A lone tryptophan sits on a helix of the target, an ArnR1-like winged helix-turn-helix domain-containing protein from Nitrosotenuis. It belongs to a site where hydrophobic side chains mingle with charged ones, and the binder designed against that site is a nanobody. All structures and binding effects described here are computed predictions, which may be plausible but have not been measured.

Target sequence: MKTLSHIVKTLVDKGPECKTCLARDTNLNYARLAKHIVWLEKKGLVESKIESSKINIVLTKDGKEFASIISDIS

Starting nanobody: QVQLQESGGGLVQAGGSLRLSCAASGTISSLVLIGWYRQAPGKERELVAGIVLDEVIIYADSVKSRFTISRDNAKNTVYLQMNSLKPEDTAVYYCAARLSLSDGRLYWGQGTQVTVSS

Numbering is sequential along each chain rather than by an antibody scheme. In the starting model, the binder's CDR2 loop rests against target Met1, Leu4, Trp39, Phe66, Ile70 and Ile73, and its Glu55 forms a salt bridge with target Lys43. From CDR3, Arg98 pairs with target Glu65, while Leu101 lies against target Asp62 and Glu65. Every substitution is in the binder, and each variant is built on and compared with the current lead, initially the starting design.

What happens when Val32Ser, Ile58Tyr and Leu101Val are combined? Predicted affinity decreases sharply, and no reliable binding pose emerges. In the current lead, Val32 of CDR1 grazes target Ile69, Ile58 of CDR2 packs against target Met1, Ile70 and Ile73, and Leu101 meets target Asp62 and Glu65. Without a pose, the separate effects cannot be traced.

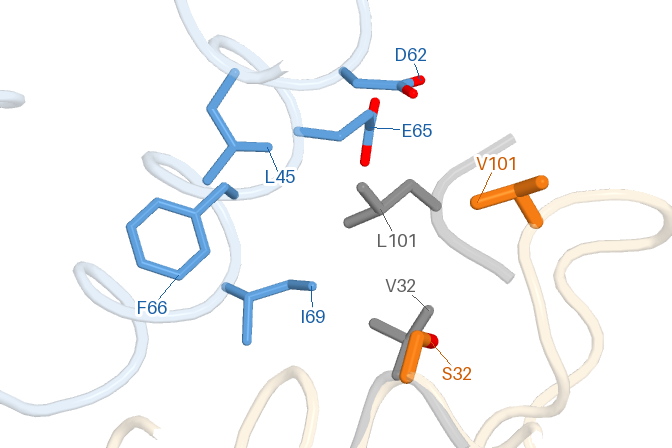
Leu101Val and Val32Ser laid onto the earlier pose near target Asp62, Glu65 and Ile69, with old side chains gray, new ones orange and target residues blue. Only one of the repeated predictions is pictured each time, with dashes for its possible hydrogen bonds; some don't hold up in repeat predictions, and the text doesn't count them.

How does Leu101Phe fare alone? Predicted affinity increases, and this variant becomes the current lead. Phenylalanine keeps leucine's contacts with target Asp62 and Glu65 and adds Leu45 and Phe66. The larger, flat ring probably helps by reaching past the acidic residues to cover hydrophobic surface.

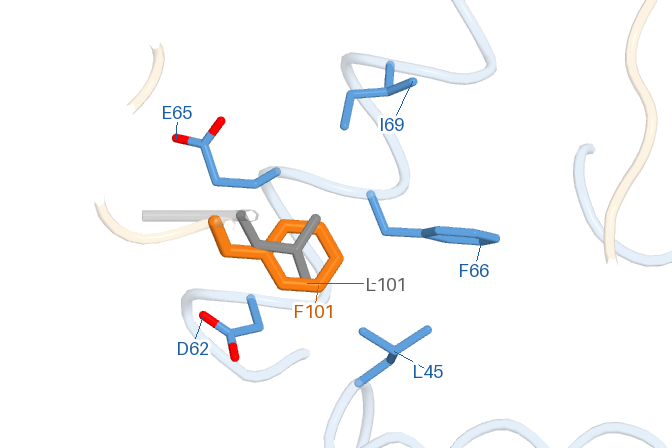
Leu101Phe with target Leu45, Asp62, Glu65, Phe66 and Ile69.

What do Leu31Phe, Val56Leu and Tyr59Ile do together? They increase predicted affinity, and all three are carried forward in the current lead. In CDR2, Val56 lies against target Trp39, whereas the longer Leu56 reaches Met1, Leu4 and Phe66, a good chemical match. Position 31 in CDR1 has no lasting target contact either way, and position 59 in CDR2 only brushes target Ile73 before and after. Elsewhere, binder Leu33 gains target Ile69 and framework Leu47 gains target Asp72, while binder Ile58 loses target Ile70. This variant alone cannot apportion the credit.

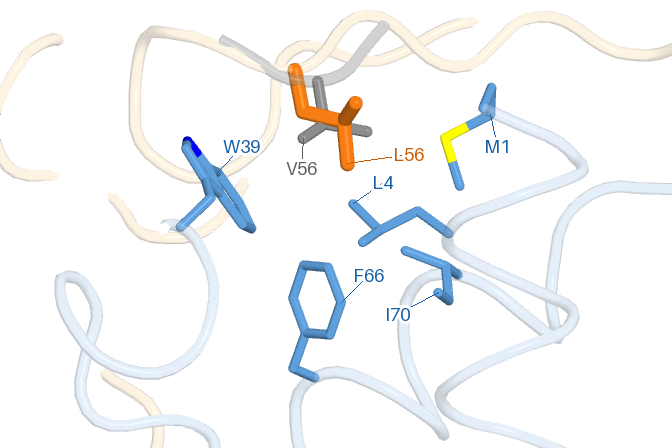
Val56Leu with target Met1, Leu4, Trp39, Phe66 and Ile70.

What does the reversion Phe101Leu do in this setting? The decrease in predicted affinity is large. The ring, which by now also touches target Ile69, gives way to a side chain that retains Asp62, Glu65 and Phe66 but misses Leu45 and Ile69. Binder Leu33, Leu47 and framework Ala60 also lose contacts with target Ile69, Asp72 and Ile73, respectively. Phe101 may therefore both fill its own patch and steady the wider interface.

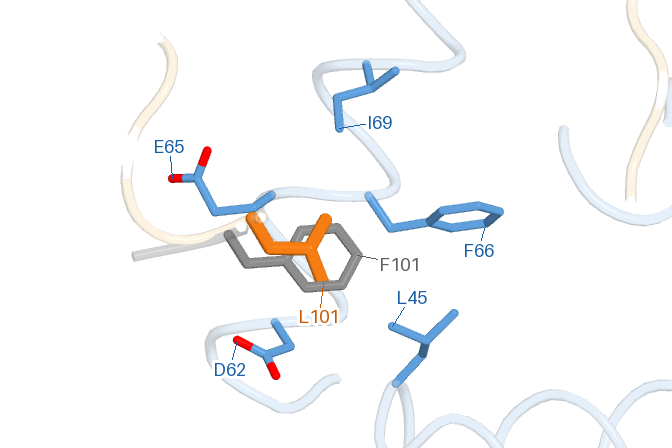
Phe101Leu with target Leu45, Asp62, Glu65, Phe66 and Ile69.

What is the effect of Ile59Phe? Predicted affinity decreases. Both side chains merely skim target Ile73, so direct contact does not explain the difference. However, binder Ala60 loses target Ile73 and binder Leu33 loses target Ile69, suggesting that position 59 influences how other residues sit.

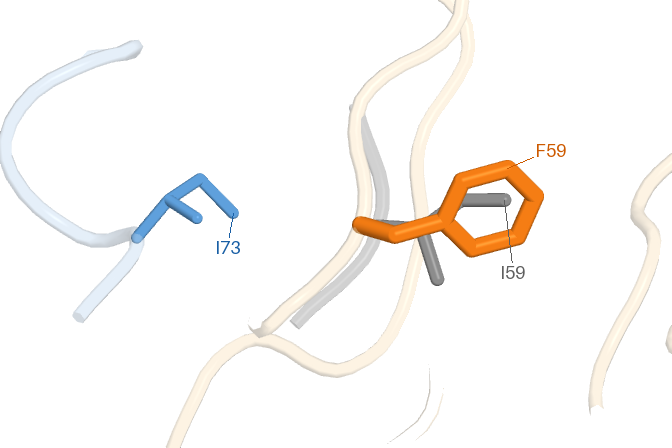
Ile59Phe beside target Ile73.

How do Leu56Val, Leu99Arg and Phe101Leu perform as a set? A steep decrease in predicted affinity follows. Val56 keeps target Met1 and Leu4 but trades Phe66 for Trp39, and Leu101 again falls short of target Leu45 and Ile69. Position 99 in CDR3 makes no stable contact as leucine or arginine. Since Phe101Leu is very costly by itself, the result says little about the other two.

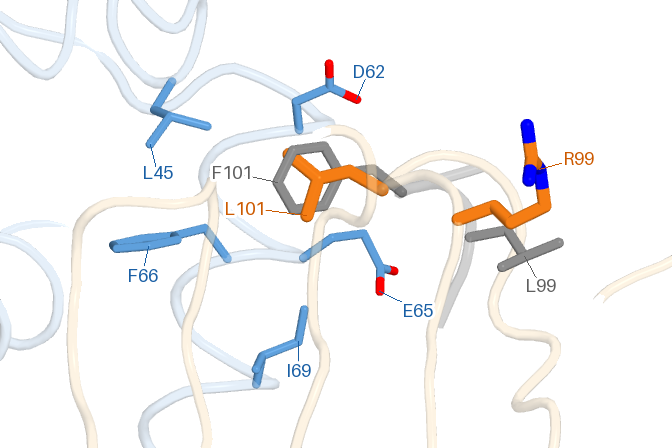
Phe101Leu and Leu99Arg with target Leu45, Asp62, Glu65, Phe66 and Ile69.

What comes of Leu33Tyr, Ile59Tyr and Phe101Met? Predicted affinity decreases greatly. The flexible Met101 holds only target Asp62 and Phe66, giving up Leu45, Glu65 and Ile69. In CDR1, Tyr33 meets target Ile73 instead of Ile69, and Tyr59 loses the faint touch on Ile73. Binder Val32 and Leu53 pick up target Ile69 and Trp39, respectively, but binder Leu47, Leu56 and Ala60 all shed contacts. Thinner packing at 101 is a plausible contributor, though it is not isolated.

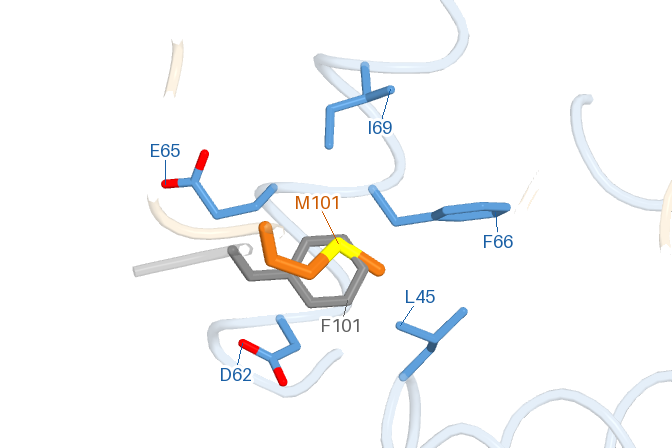
Phe101Met with target Leu45, Asp62, Glu65, Phe66 and Ile69.

How does the design respond to Leu53Glu, Glu55Trp and Phe101Trp? It shows a large decrease in predicted affinity. Trp101 touches the same target residues as phenylalanine. In CDR2, Glu53 takes over the salt bridge to target Lys43 and meets Trp39, but abandons Phe66. Trp55 lies against target Leu4 and Trp39, without glutamate's salt bridge or its hydrogen bond to Trp39. Binder Leu47, Ile58 and Arg98 also lose some packing. Moving the charge may be a poor substitute for the original arrangement, although the bulk of Trp101 could also matter.

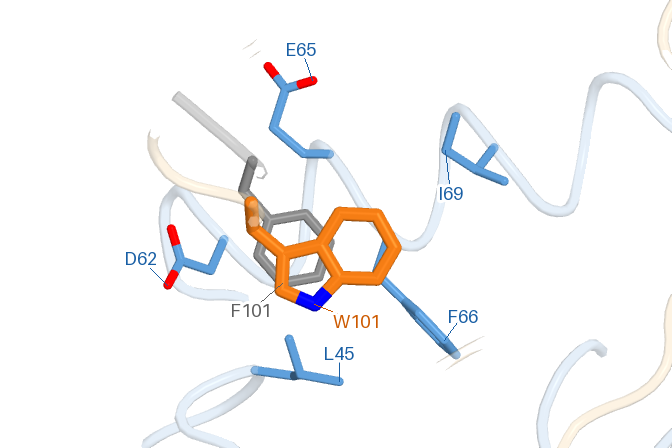
Phe101Trp with target Leu45, Asp62, Glu65, Phe66 and Ile69.

Where do Leu56Phe, Ile58Pro and Arg98Asn take the design? Predicted affinity decreases heavily, and the model finds no convincing pose. In the current lead, Leu56 and Ile58 both pack against target Met1, while Arg98 pairs with target Glu65 and leans on Ile69. Asparagine cannot supply that charge, proline may distort CDR2 and phenylalanine may crowd it, but these possibilities remain untested individually.

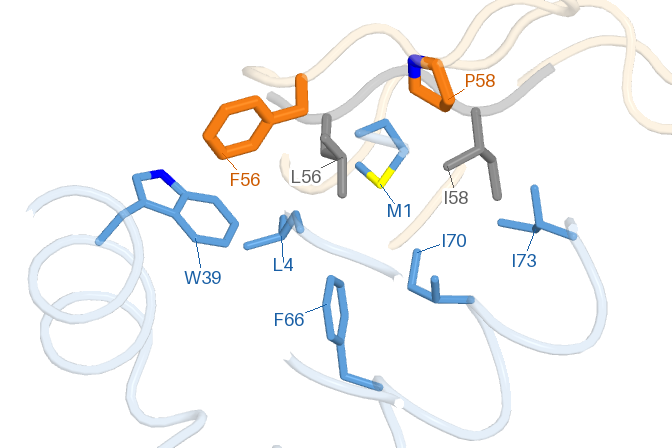
Leu56Phe and Ile58Pro with target Met1, Leu4, Trp39, Phe66, Ile70 and Ile73.

What about Leu33Asp, Ile58Leu and Arg98Ala? Here predicted affinity decreases steeply, again without a dependable pose. Aspartate puts a charge where Leu33 meets the hydrophobic target Ile69, and alanine removes the partner of target Glu65. Either seems more disruptive than swapping isoleucine for leucine beside target Met1 and Ile73, but that is only an inference.

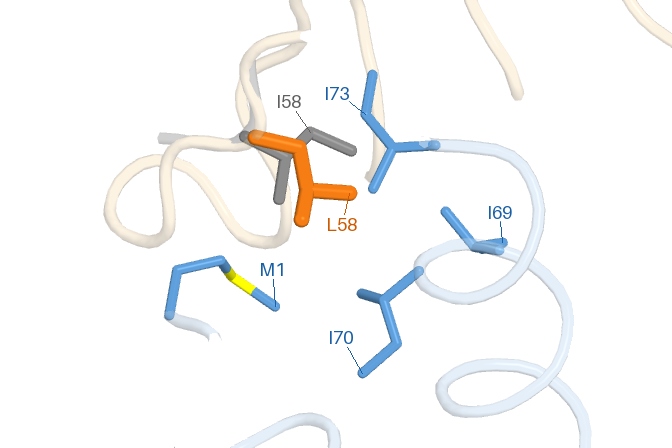
Ile58Leu laid onto the earlier pose, with target Met1, Ile69, Ile70 and Ile73.

What does Leu33Thr do by itself? It causes a large decrease in predicted affinity. Leucine packs against target Ile69, which the shorter, more polar threonine scarcely reaches. The salt bridge from binder Arg98 to target Glu65 also disappears, as do contacts from binder Leu47 and Ala60. Leu33 thus appears to support more of the interface than its own modest contact suggests.

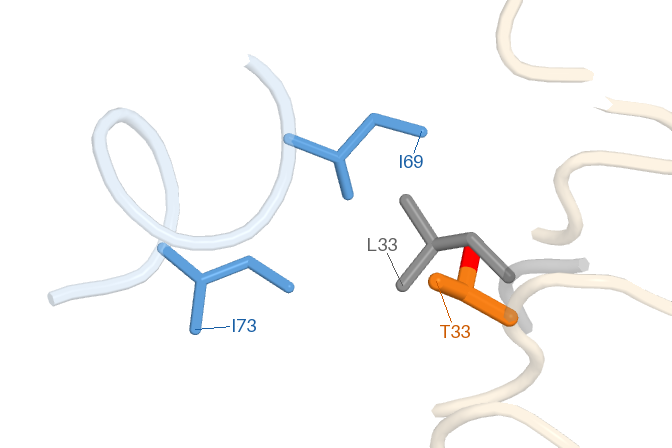
Leu33Thr with target Ile69 and Ile73.

And how does Leu53Phe behave? Predicted affinity decreases substantially. Phenylalanine keeps leucine's contacts with target Lys43 and Phe66 and adds Trp39 and Leu45, so the contacts do not explain the result. The ring might fit awkwardly here; in any case, touching more of the target does not guarantee a better design.

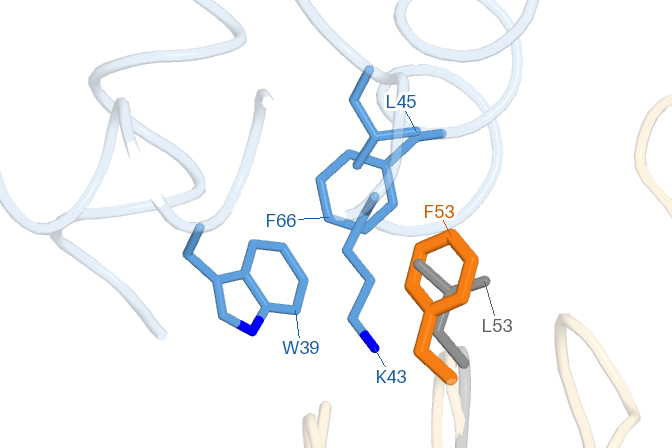
Leu53Phe with target Trp39, Lys43, Leu45 and Phe66.

What results from Leu56Ile, Ile59Arg and Arg98Thr? The outcome is a sharp decrease in predicted affinity, with no trustworthy pose. The substitutions reshape the side chain against target Met1, Leu4 and Phe66, put a charge near target Ile73 and remove the partner of target Glu65. Every variant replacing Arg98 loses its pose, which hints at the value of that salt bridge, though each carries other changes.

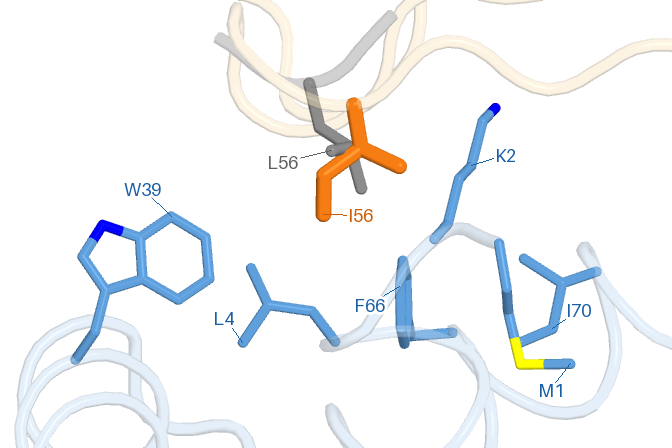
Leu56Ile with target Met1, Lys2, Leu4, Trp39, Phe66 and Ile70.

How do Leu56Ile, Ile59Tyr and Leu99Tyr compare with the current lead? Predicted affinity decreases by a wide margin. Ile56, branched closer to the backbone, keeps target Met1 and Phe66 but exchanges Leu4 for Trp39. Position 99 still has no lasting contact, and Tyr59 just grazes target Ile73, as isoleucine does. Binder Ala60 loses its contact with that residue.

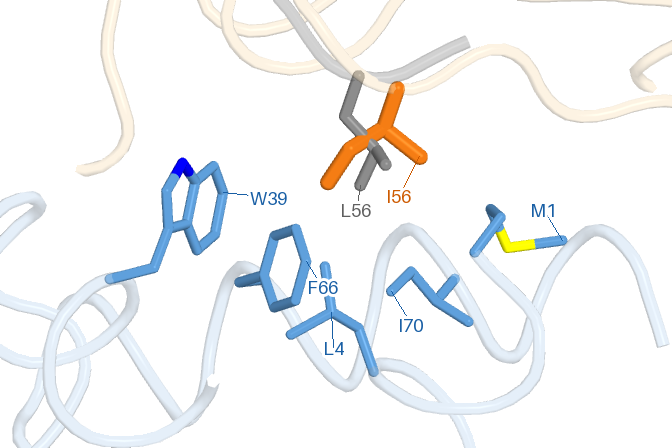
Leu56Ile with target Met1, Leu4, Trp39, Phe66 and Ile70.

What is the effect of Ile59Tyr alone? Predicted affinity decreases. The light touch on target Ile73 persists, but binder Ala60 loses its packing there, as with phenylalanine at 59. This reversion indicates that Tyr59Ile contributes to the current lead, probably indirectly. It also suggests that Leu56Ile, Leu99Tyr or both add to the larger loss in the preceding variant.

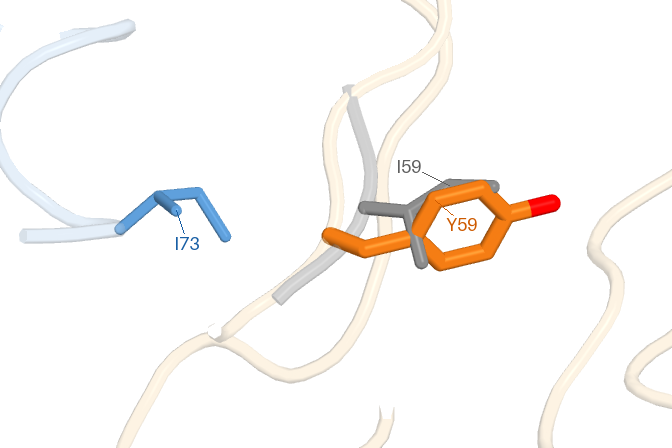
Ile59Tyr beside target Ile73.

What happens with Glu55Val, Leu56Ile and Ile59Tyr? Together they decrease predicted affinity strongly. Val55 still lies against target Trp39 but can neither hydrogen bond to it nor pair with Lys43. Ile56 here keeps leucine's target partners, and Tyr59 stays marginal. Binder Leu33, Leu47 and Leu53 lose target Ile69, Asp72 and Lys43, respectively. The missing polar bonds are a likely cost, though not a separable one.

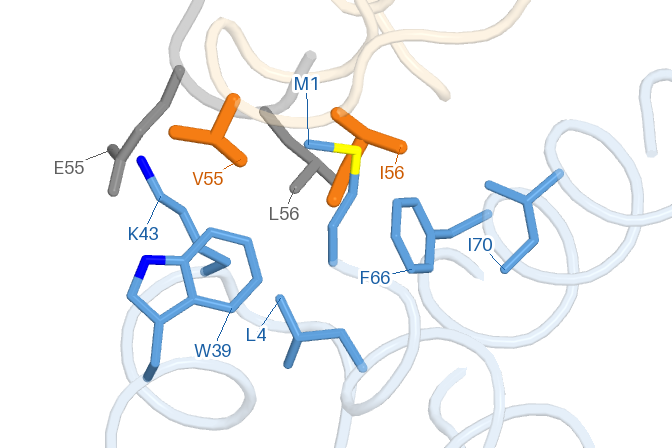
Leu56Ile and Glu55Val with target Met1, Leu4, Trp39, Lys43, Phe66 and Ile70.

How does the combination of Leu33Glu, Glu55Phe and Phe101Tyr turn out? Predicted affinity decreases drastically, and no credible pose remains. It places a charge at the position facing target Ile69, removes the acid that engages target Trp39 and Lys43, and adds a hydroxyl to the ring beside target Leu45 and Phe66. Tyrosine at 101 cannot be judged apart from the others.

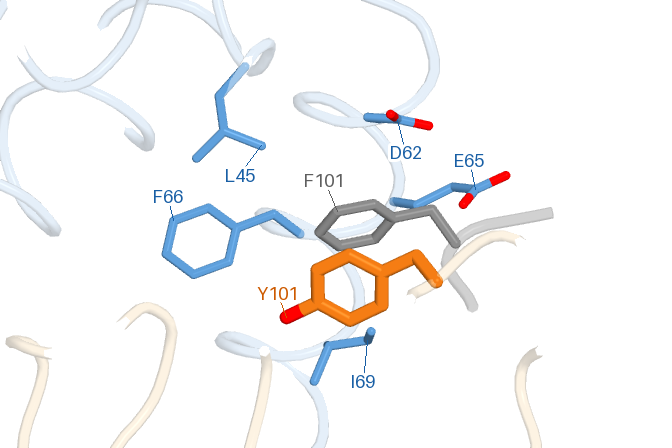
Phe101Tyr with target Leu45, Asp62, Glu65, Phe66 and Ile69.

The best design overall carries Leu31Phe, Val56Leu, Tyr59Ile and Leu101Phe. Its predicted affinity is far higher than that of the starting nanobody, and its interface is modelled with moderate confidence.

Final nanobody: QVQLQESGGGLVQAGGSLRLSCAASGTISSFVLIGWYRQAPGKERELVAGIVLDELIIIADSVKSRFTISRDNAKNTVYLQMNSLKPEDTAVYYCAARLSFSDGRLYWGQGTQVTVSS

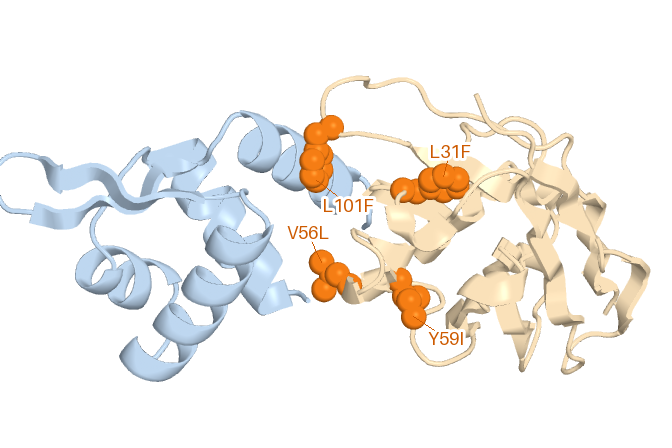
The whole final complex, with the target pale blue, the binder pale orange and side chains that differ from the start as orange spheres.

For this target, the predictions favor well-fitted hydrophobic packing supported by charge pairs. Single substitutions give the clearest guidance: phenylalanine at binder position 101 to span target Leu45, Phe66 and Ile69, leucine at 33 against target Ile69, leucine at 53 beside target Lys43 and Phe66, and isoleucine rather than an aromatic at 59. Combined variants give weaker support for keeping binder Leu56 and Ile58 around target Met1, Glu55 against target Trp39 and Lys43, and Arg98 against target Glu65. The contribution of binder Phe31 is unresolved. The predictions argue against smaller side chains at 101, polar ones at 33, removing either salt bridge, and assuming that a ring that suits 101 will also suit 53 or 59.